# Exploring a minibinder's interface with a Trichoplax CARD protein

The target was a CARD domain-containing protein from Trichoplax, and the sequence used may represent just one domain. Its binding site was mostly helical, with an exposed phenylalanine among many charged and polar side chains.

Target sequence: MVLSKYITDIIDKEYPQILSDVPLVDIVFDLRSIGLISDDEVDKLKDGCQSNKERIFHFIKILKSRSDDNYFQFCCILKDSQVTHIQDLGRKLEIEANASRNERDNLTSRNQATSSRTKASKSNI

Starting minibinder, 69 residues: MSEEERERVRRLKRRVIQLIKYILSKVKGRRRRRIRRRIKRLRREYGQPDTAQGYHQIIRELNEIAARI

In silico complex, binder last:
Amino acid sequence: MVLSKYITDIIDKEYPQILSDVPLVDIVFDLRSIGLISDDEVDKLKDGCQSNKERIFHFIKILKSRSDDNYFQFCCILKDSQVTHIQDLGRKLEIEANASRNERDNLTSRNQATSSRTKASKSNI
Amino acid sequence: MSEEERERVRRLKRRVIQLIKYILSKVKGRRRRRIRRRIKRLRREYGQPDTAQGYHQIIRELNEIAARI
């Protein structure tokens, strides 16, 4: 399972803020409880790293190996934080991913709005 | 309360349930009974009003429990 490239691009762009703001040791069990990380990965992130930089590095590798849904779950954990700048990061990561997905989906569908306009036929109005 | 805040509260409640399930899967016997009782008290005290603050308090306590098992 591989994270979509448009999301990995966001993670790479926002890496300095993720390193600065993500309270990884405080959310490791939340990440485990939703299945984003394994028990062994909890042990690694909790006790097996020498620095927060190493901890975030390992977490990002794990996150990039998971699903797009797991990424959005991670965003929700951040958005639901009590700390304002962590909430802001979670919203930023989610908004950027949604915007990029919508742009990609529109191009893939060619004319999603046009198709809807054509096929919906305005029958209920 | 706004629909956004209601949804946030629902997400936090789901996190509480998933943390409880994880914690109880890791303990057995007398320790499990003791932890279950502590969890029941936390939910009674903080989970009654359906608020983000209450669920955050529970999550904080569950993380402390998980860290010690």

All structures and binding outcomes here were computed, not measured.

The binder's helices 1 and 3 faced the site, spanning the target's Phe29 and Asp30 and a second patch around its Asp80. Each variant was made from the best design so far, called the incumbent. Residues below belong to the binder unless assigned to the target.

## The helix 1 face and its helix 3 neighbours

Next to the starting design, the L12V/R15H/K26P/H56L variant was predicted to bind far worse, and no reliable pose emerged. Arg15 and Lys26 had formed salt bridges with target Asp30 and Asp39, while Leu12 and His56 had contacted target Asp80. Lost charge pairs or a helix-disrupting proline could have contributed, but their effects could not be separated.

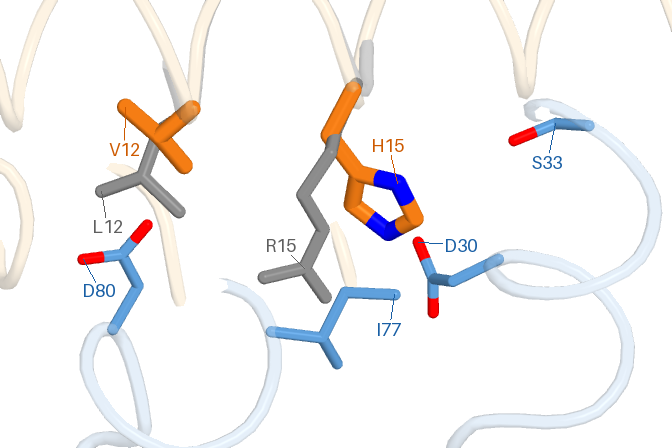
R15H and L12V overlaid on the earlier pose, with old side chains gray, new ones orange, and target Asp30, Ser33, Ile77 and Asp80 blue. Here and below, any dashes link polar atoms that lie close in one sampled model; the text counts only contacts that most of the models share.

The binder bearing A66L was modelled to engage the target far less tightly than the incumbent. On helix 3, leucine rested against target Phe29 just as alanine had, while Leu19 lost its contact with target Ser33. That small difference did not explain so large a drop.

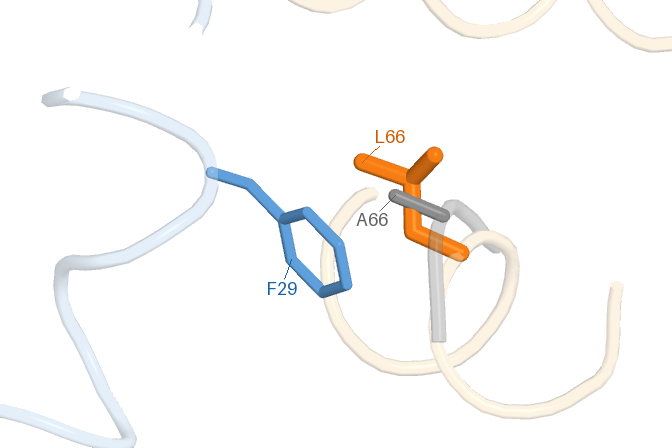
A66L beside target Phe29.

Q18Y versus the incumbent: the variant's predicted binding was far weaker. Gln18, on helix 1, had lain against target Ser33, but with tyrosine the binder could not be placed with confidence. A large, rigid ring may have been too bulky there.

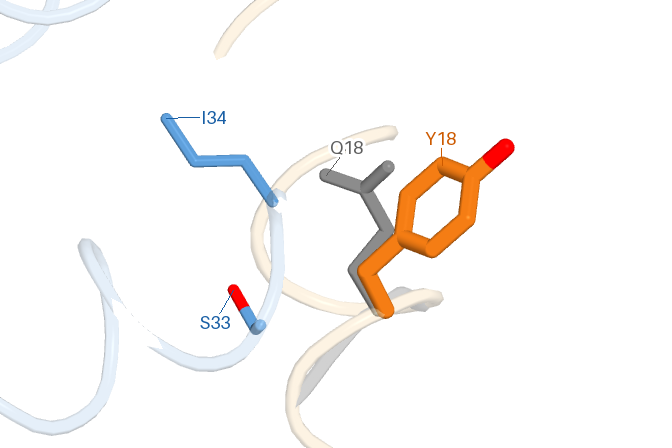
Q18Y overlaid on the earlier pose, near target Ser33 and Ile34.

With R8Q/Y22H, the design ranked below the incumbent in predicted binding. Arg8 had made a salt bridge with target Asp80 and hydrogen bonds to the nearby target backbone, whereas neutral Gln8 only grazed that aspartate. His22 kept tyrosine's contact with target Arg32 but lost the one with target Phe29. Either loss could have mattered.

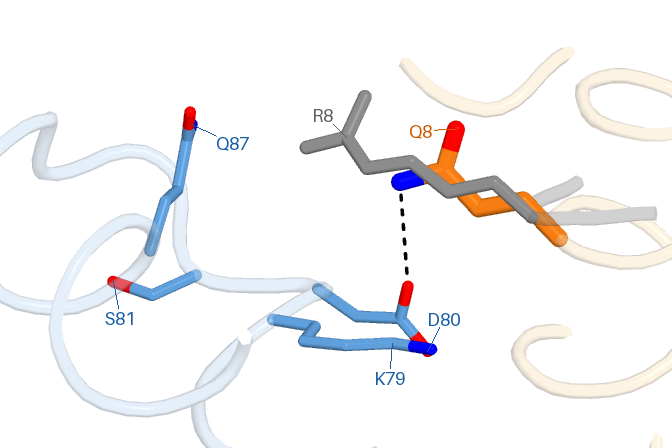
R8Q near target Lys79, Asp80, Ser81 and Gln87.

When R11D/L19H was applied, modelled binding weakened sharply. Arg11 had touched target Cys76 and paired with target Asp80, but Asp11 made no lasting contact, perhaps repelled by that acid. His19 retained leucine's packing and added a hydrogen bond to target Asp30. Around target Asp80, Arg8 and Leu12 lost contacts while Arg15 and His56 gained them.

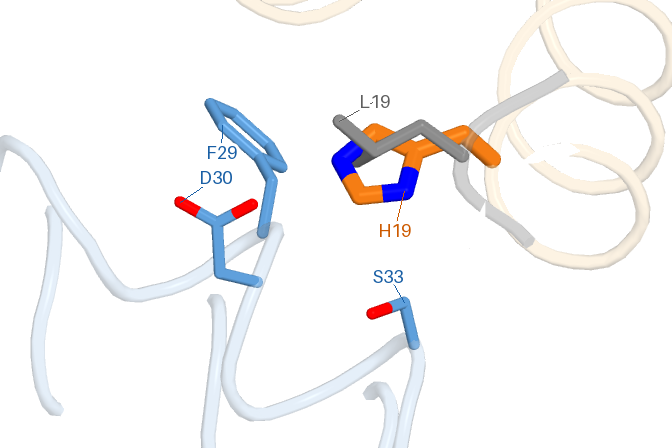
L19H beside target Phe29, Asp30 and Ser33.

Compared with the incumbent, the Y22E variant was predicted to bind far worse and had no dependable pose. Tyr22 had leaned on target Phe29 and Arg32. Glutamate removed that broad aromatic surface and put a negative charge near target Asp39, both plausible costs.

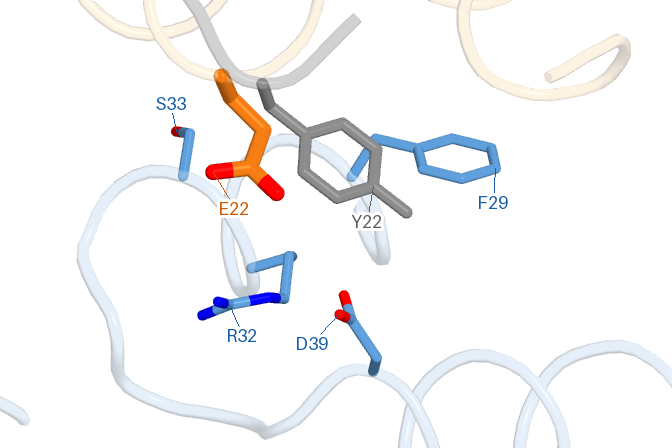
Y22E with target Phe29, Arg32, Ser33 and Asp39.

The binder bearing R15Y/A66V was expected to hold the target far less tightly than the incumbent, and its placement was uncertain. Tyrosine could not replace Arg15's salt bridge to target Asp30. Valine, meanwhile, put a branched side chain with a weaker preference for helices where Ala66 had met target Phe29.

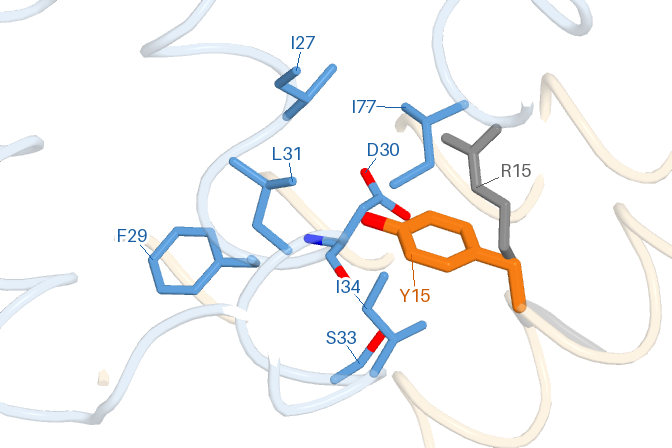
R15Y overlaid on the earlier pose, near target Asp30, Ser33, Ile34 and Ile77.

A66I versus the incumbent: computed binding was far weaker, with no convincing pose. Isoleucine branches right beside the backbone, so it may have fitted poorly where the small alanine had touched target Phe29.

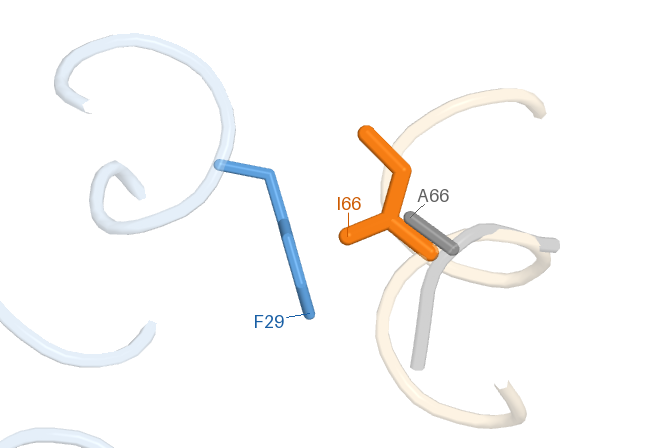
A66I overlaid on the earlier pose, beside target Phe29.

With E4I/R11K, the design fell far below the incumbent in predicted binding, and its position on the target was unresolved. Glu4 had only brushed target Arg91, while Arg11 had paired with target Asp80. Lysine kept the charge but lacked arginine's forked, hydrogen-bonding tip. That might have mattered, as might the new hydrophobic residue at position 4.

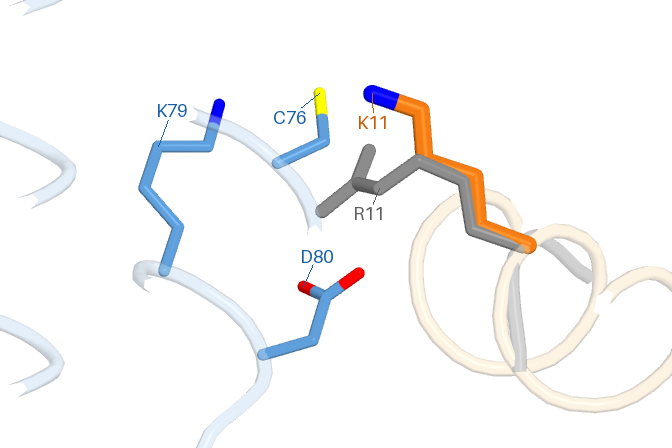
R11K overlaid on the earlier pose, near target Cys76, Lys79 and Asp80.

## Around the target's Phe29

When Q18N/A52S/H56Y/A67E was applied, predicted binding strengthened, and this variant became the incumbent. Glu67 kept alanine's contact with target Phe29 and added a salt bridge to target Lys46. Asn18 touched target Ile34 as well as Ser33. Tyr56 preserved histidine's hydrogen bond to the backbone of target Asp80 and now packed against that residue, while position 52 made no lasting contact either way.

Elsewhere, Arg8 traded a backbone hydrogen bond at target Asp80 for one at target Lys79, and Arg15 slipped off target Ile77. The new charge pair was a plausible source of the gain, but no mutation was isolated.

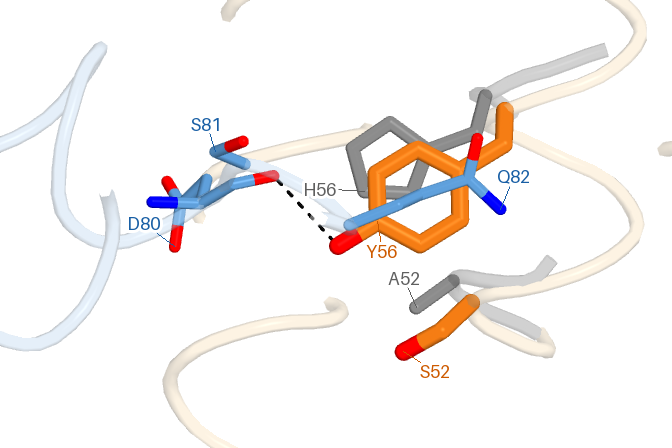
H56Y and A52S with target Asp80, Ser81 and Gln82.

Next to that incumbent, the R14Q/A66L variant was predicted to bind better, and both mutations were kept. Neither Arg14 nor Gln14 held a steady contact. Leu66 met target Phe29 as alanine had, and Leu12 eased away from target Asp80. Since A66L alone had fared badly in the starting design, either the changed background or R14Q presumably made the difference. The contacts did not show which.

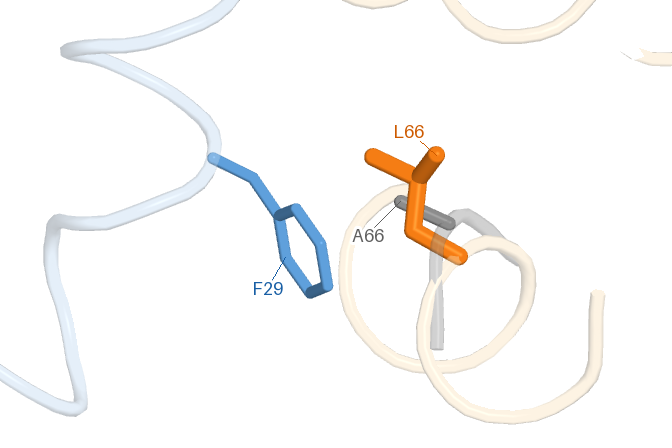
A66L against target Phe29.

The binder bearing R8E/Y22W was modelled to engage far less tightly than the incumbent, with no trustworthy pose. Glu8 reversed the charge of a salt-bridge partner of target Asp80. Tyr22 by now formed a hydrogen bond with target Asp39, and the bulkier tryptophan lacked its hydroxyl.

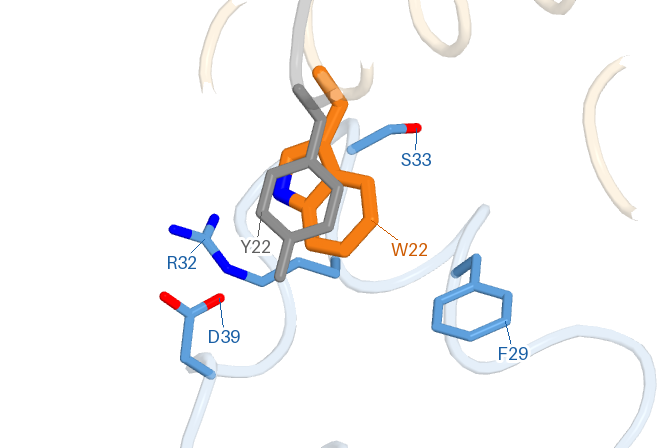
Y22W with target Phe29, Arg32, Ser33 and Asp39.

R60M/E67A versus the incumbent: the variant's expected binding was weaker. Ala67 lost the salt bridge to target Lys46 and scarcely reached target Phe29, while Met60 gave up only arginine's glancing contact with target Gln82. This supported a role for Glu67 without proving it.

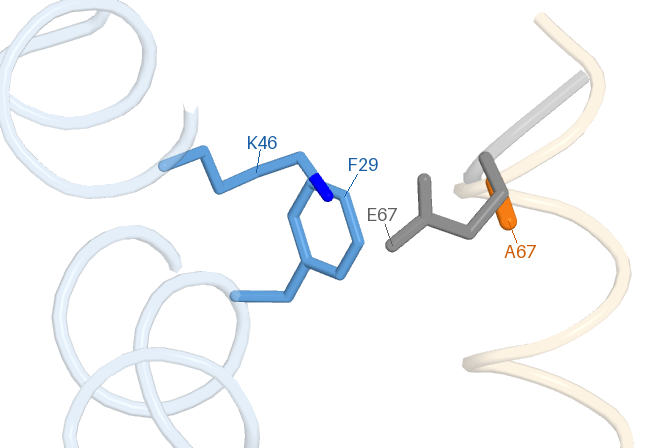
E67A near target Phe29 and Lys46.

## Facing the target's Asp30

With E4R/R15M, the design ranked far below the incumbent in computed binding and could not be reliably placed. Glu4 now paired with target Arg91, and Arg15 still paired with target Asp30. The mutations reversed the first charge and erased the second.

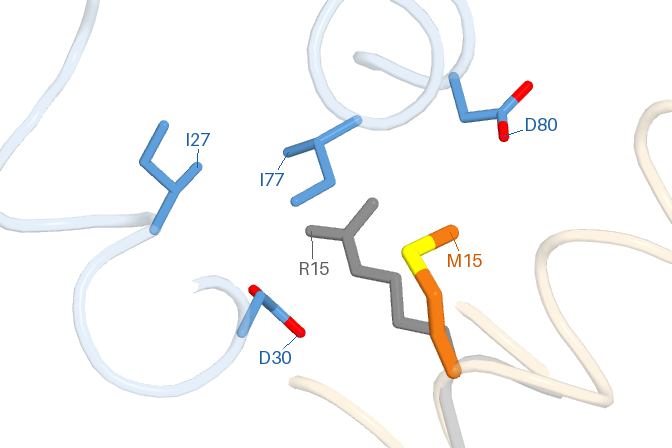
R15M overlaid on the earlier pose, near target Ile27, Asp30, Ile77 and Asp80.

When E4A/R15K was applied, predicted binding weakened greatly and the binder adopted a different pose. Ala4 lost the salt bridge to target Arg91. Lys15 still paired with target Asp30 and also touched target Phe29, so a positive charge there was not enough, at least without Glu4.

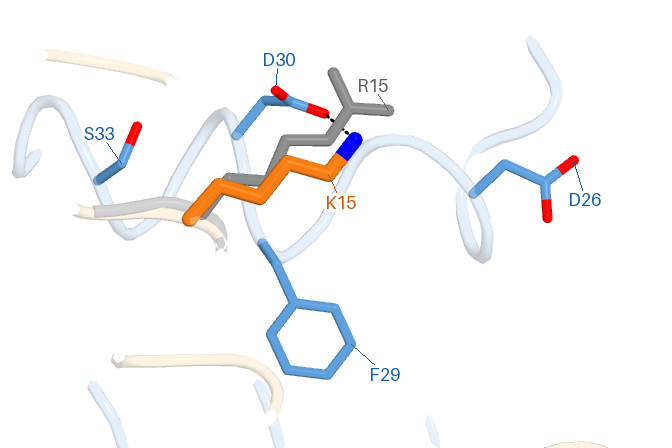
R15K with the old binder overlaid on the new pose, near target Asp26, Phe29, Asp30 and Ser33.

Beside the incumbent, the R15F/L19I/K26R/R60Q variant was predicted to bind far worse, and no clear pose emerged. Lys26 and Arg60 had made only marginal contacts. The likelier causes were the loss of Arg15's salt bridge and the altered branching at position 19, where leucine had nestled against target Phe29 and Asp30.

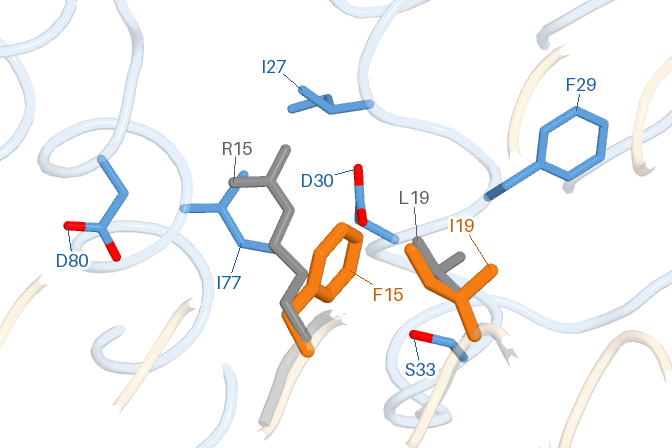
R15F and L19I overlaid on the earlier pose, near target Phe29, Asp30, Ser33 and Ile77.

The binder bearing N63H was predicted to engage more tightly than the incumbent and replaced it. On helix 3, Asn63 had only skimmed target Asp26 and Phe29. His63 formed a hydrogen bond with target Asp30, and Arg15 regained its packing against target Ile77. Histidine's longer reach probably helped by letting both helices hold the same aspartate.

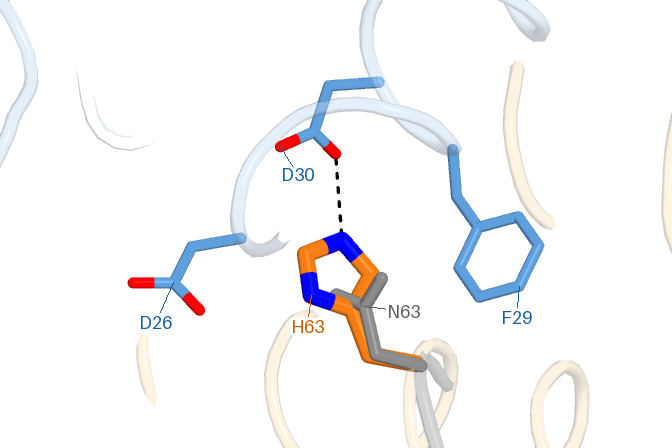
N63H near target Asp26, Phe29 and Asp30.

## The patch around the target's Asp80

Y56H versus the incumbent: predicted binding was about the same, so Tyr56 stayed. Both rings hydrogen-bonded to the backbone of target Asp80 and lay against target Gln82. Tyrosine's extra packing against the aspartate apparently added little.

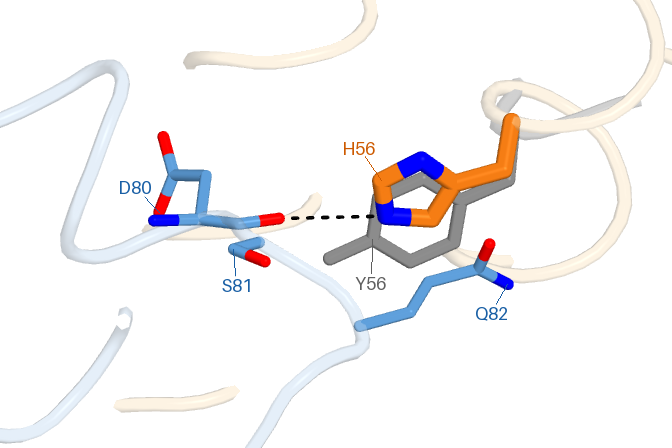
Y56H beside target Asp80, Ser81 and Gln82.

With R8I/R11W/L12H/H63I, the design ranked far below the incumbent in modelled binding, and its pose was uncertain. Hydrophobic residues replaced both arginines that had paired with target Asp80, and Ile63 could not reproduce histidine's hydrogen bond to target Asp30. Leu12 had hardly reached the target, so the lost polar interactions seemed the likelier explanation.

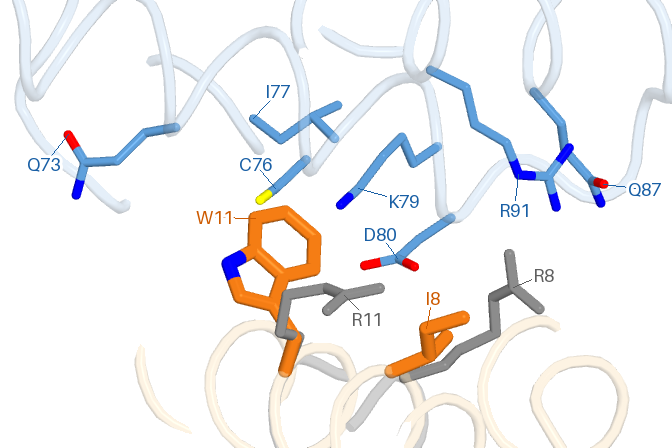
R11W and R8I overlaid on the earlier pose, near target Cys76, Lys79, Asp80 and Arg91.

## The whole interface

The best design carried R14Q/Q18N/A52S/H56Y/N63H/A66L/A67E. It was predicted to bind far better than the start, with a confidently modelled interface.

Final sequence: MSEEERERVRRLKQRVINLIKYILSKVKGRRRRRIRRRIKRLRREYGQPDTSQGYYQIIRELHEILERI

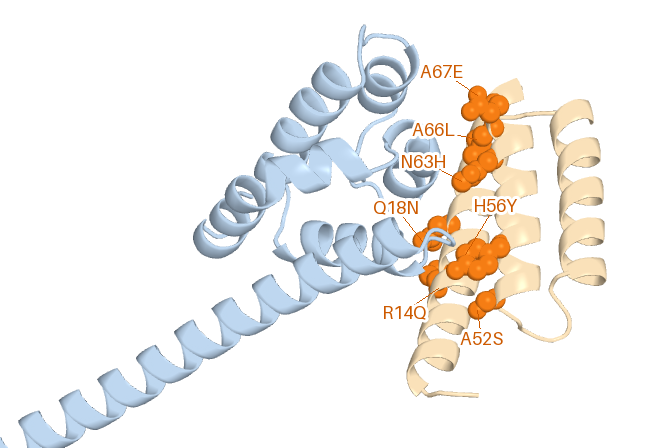
The final complex, with the target pale blue, the binder pale orange and side chains that differ from the start as orange spheres.

On helix 1, the predictions favored complementary charges: Arg8 and Arg11 at target Asp80, Arg15 at target Asp30, and Glu4 at target Arg91. Every variant that replaced one of these did worse, although each carried other mutations too. They also favored Tyr22 reaching target Arg32 and Asp39, Leu19 against target Phe29, and a modest amide side chain at position 18.

On helix 3, they favored His63 as a second partner for target Asp30, the only gain traced to a single mutation, and probably Glu67 opposite target Lys46. Position 56 accepted either histidine or tyrosine, both rings able to donate a hydrogen bond. Position 66 offered a hydrophobic contact with target Phe29, but leucine was favored there only alongside other changes.

The predictions argued against tyrosine at 18, glutamate at 22 and isoleucine at 66, at least in the starting background. Most consistently, they disfavored variants that gave up the arginines facing the target's Asp30 and Asp80, even for lysine.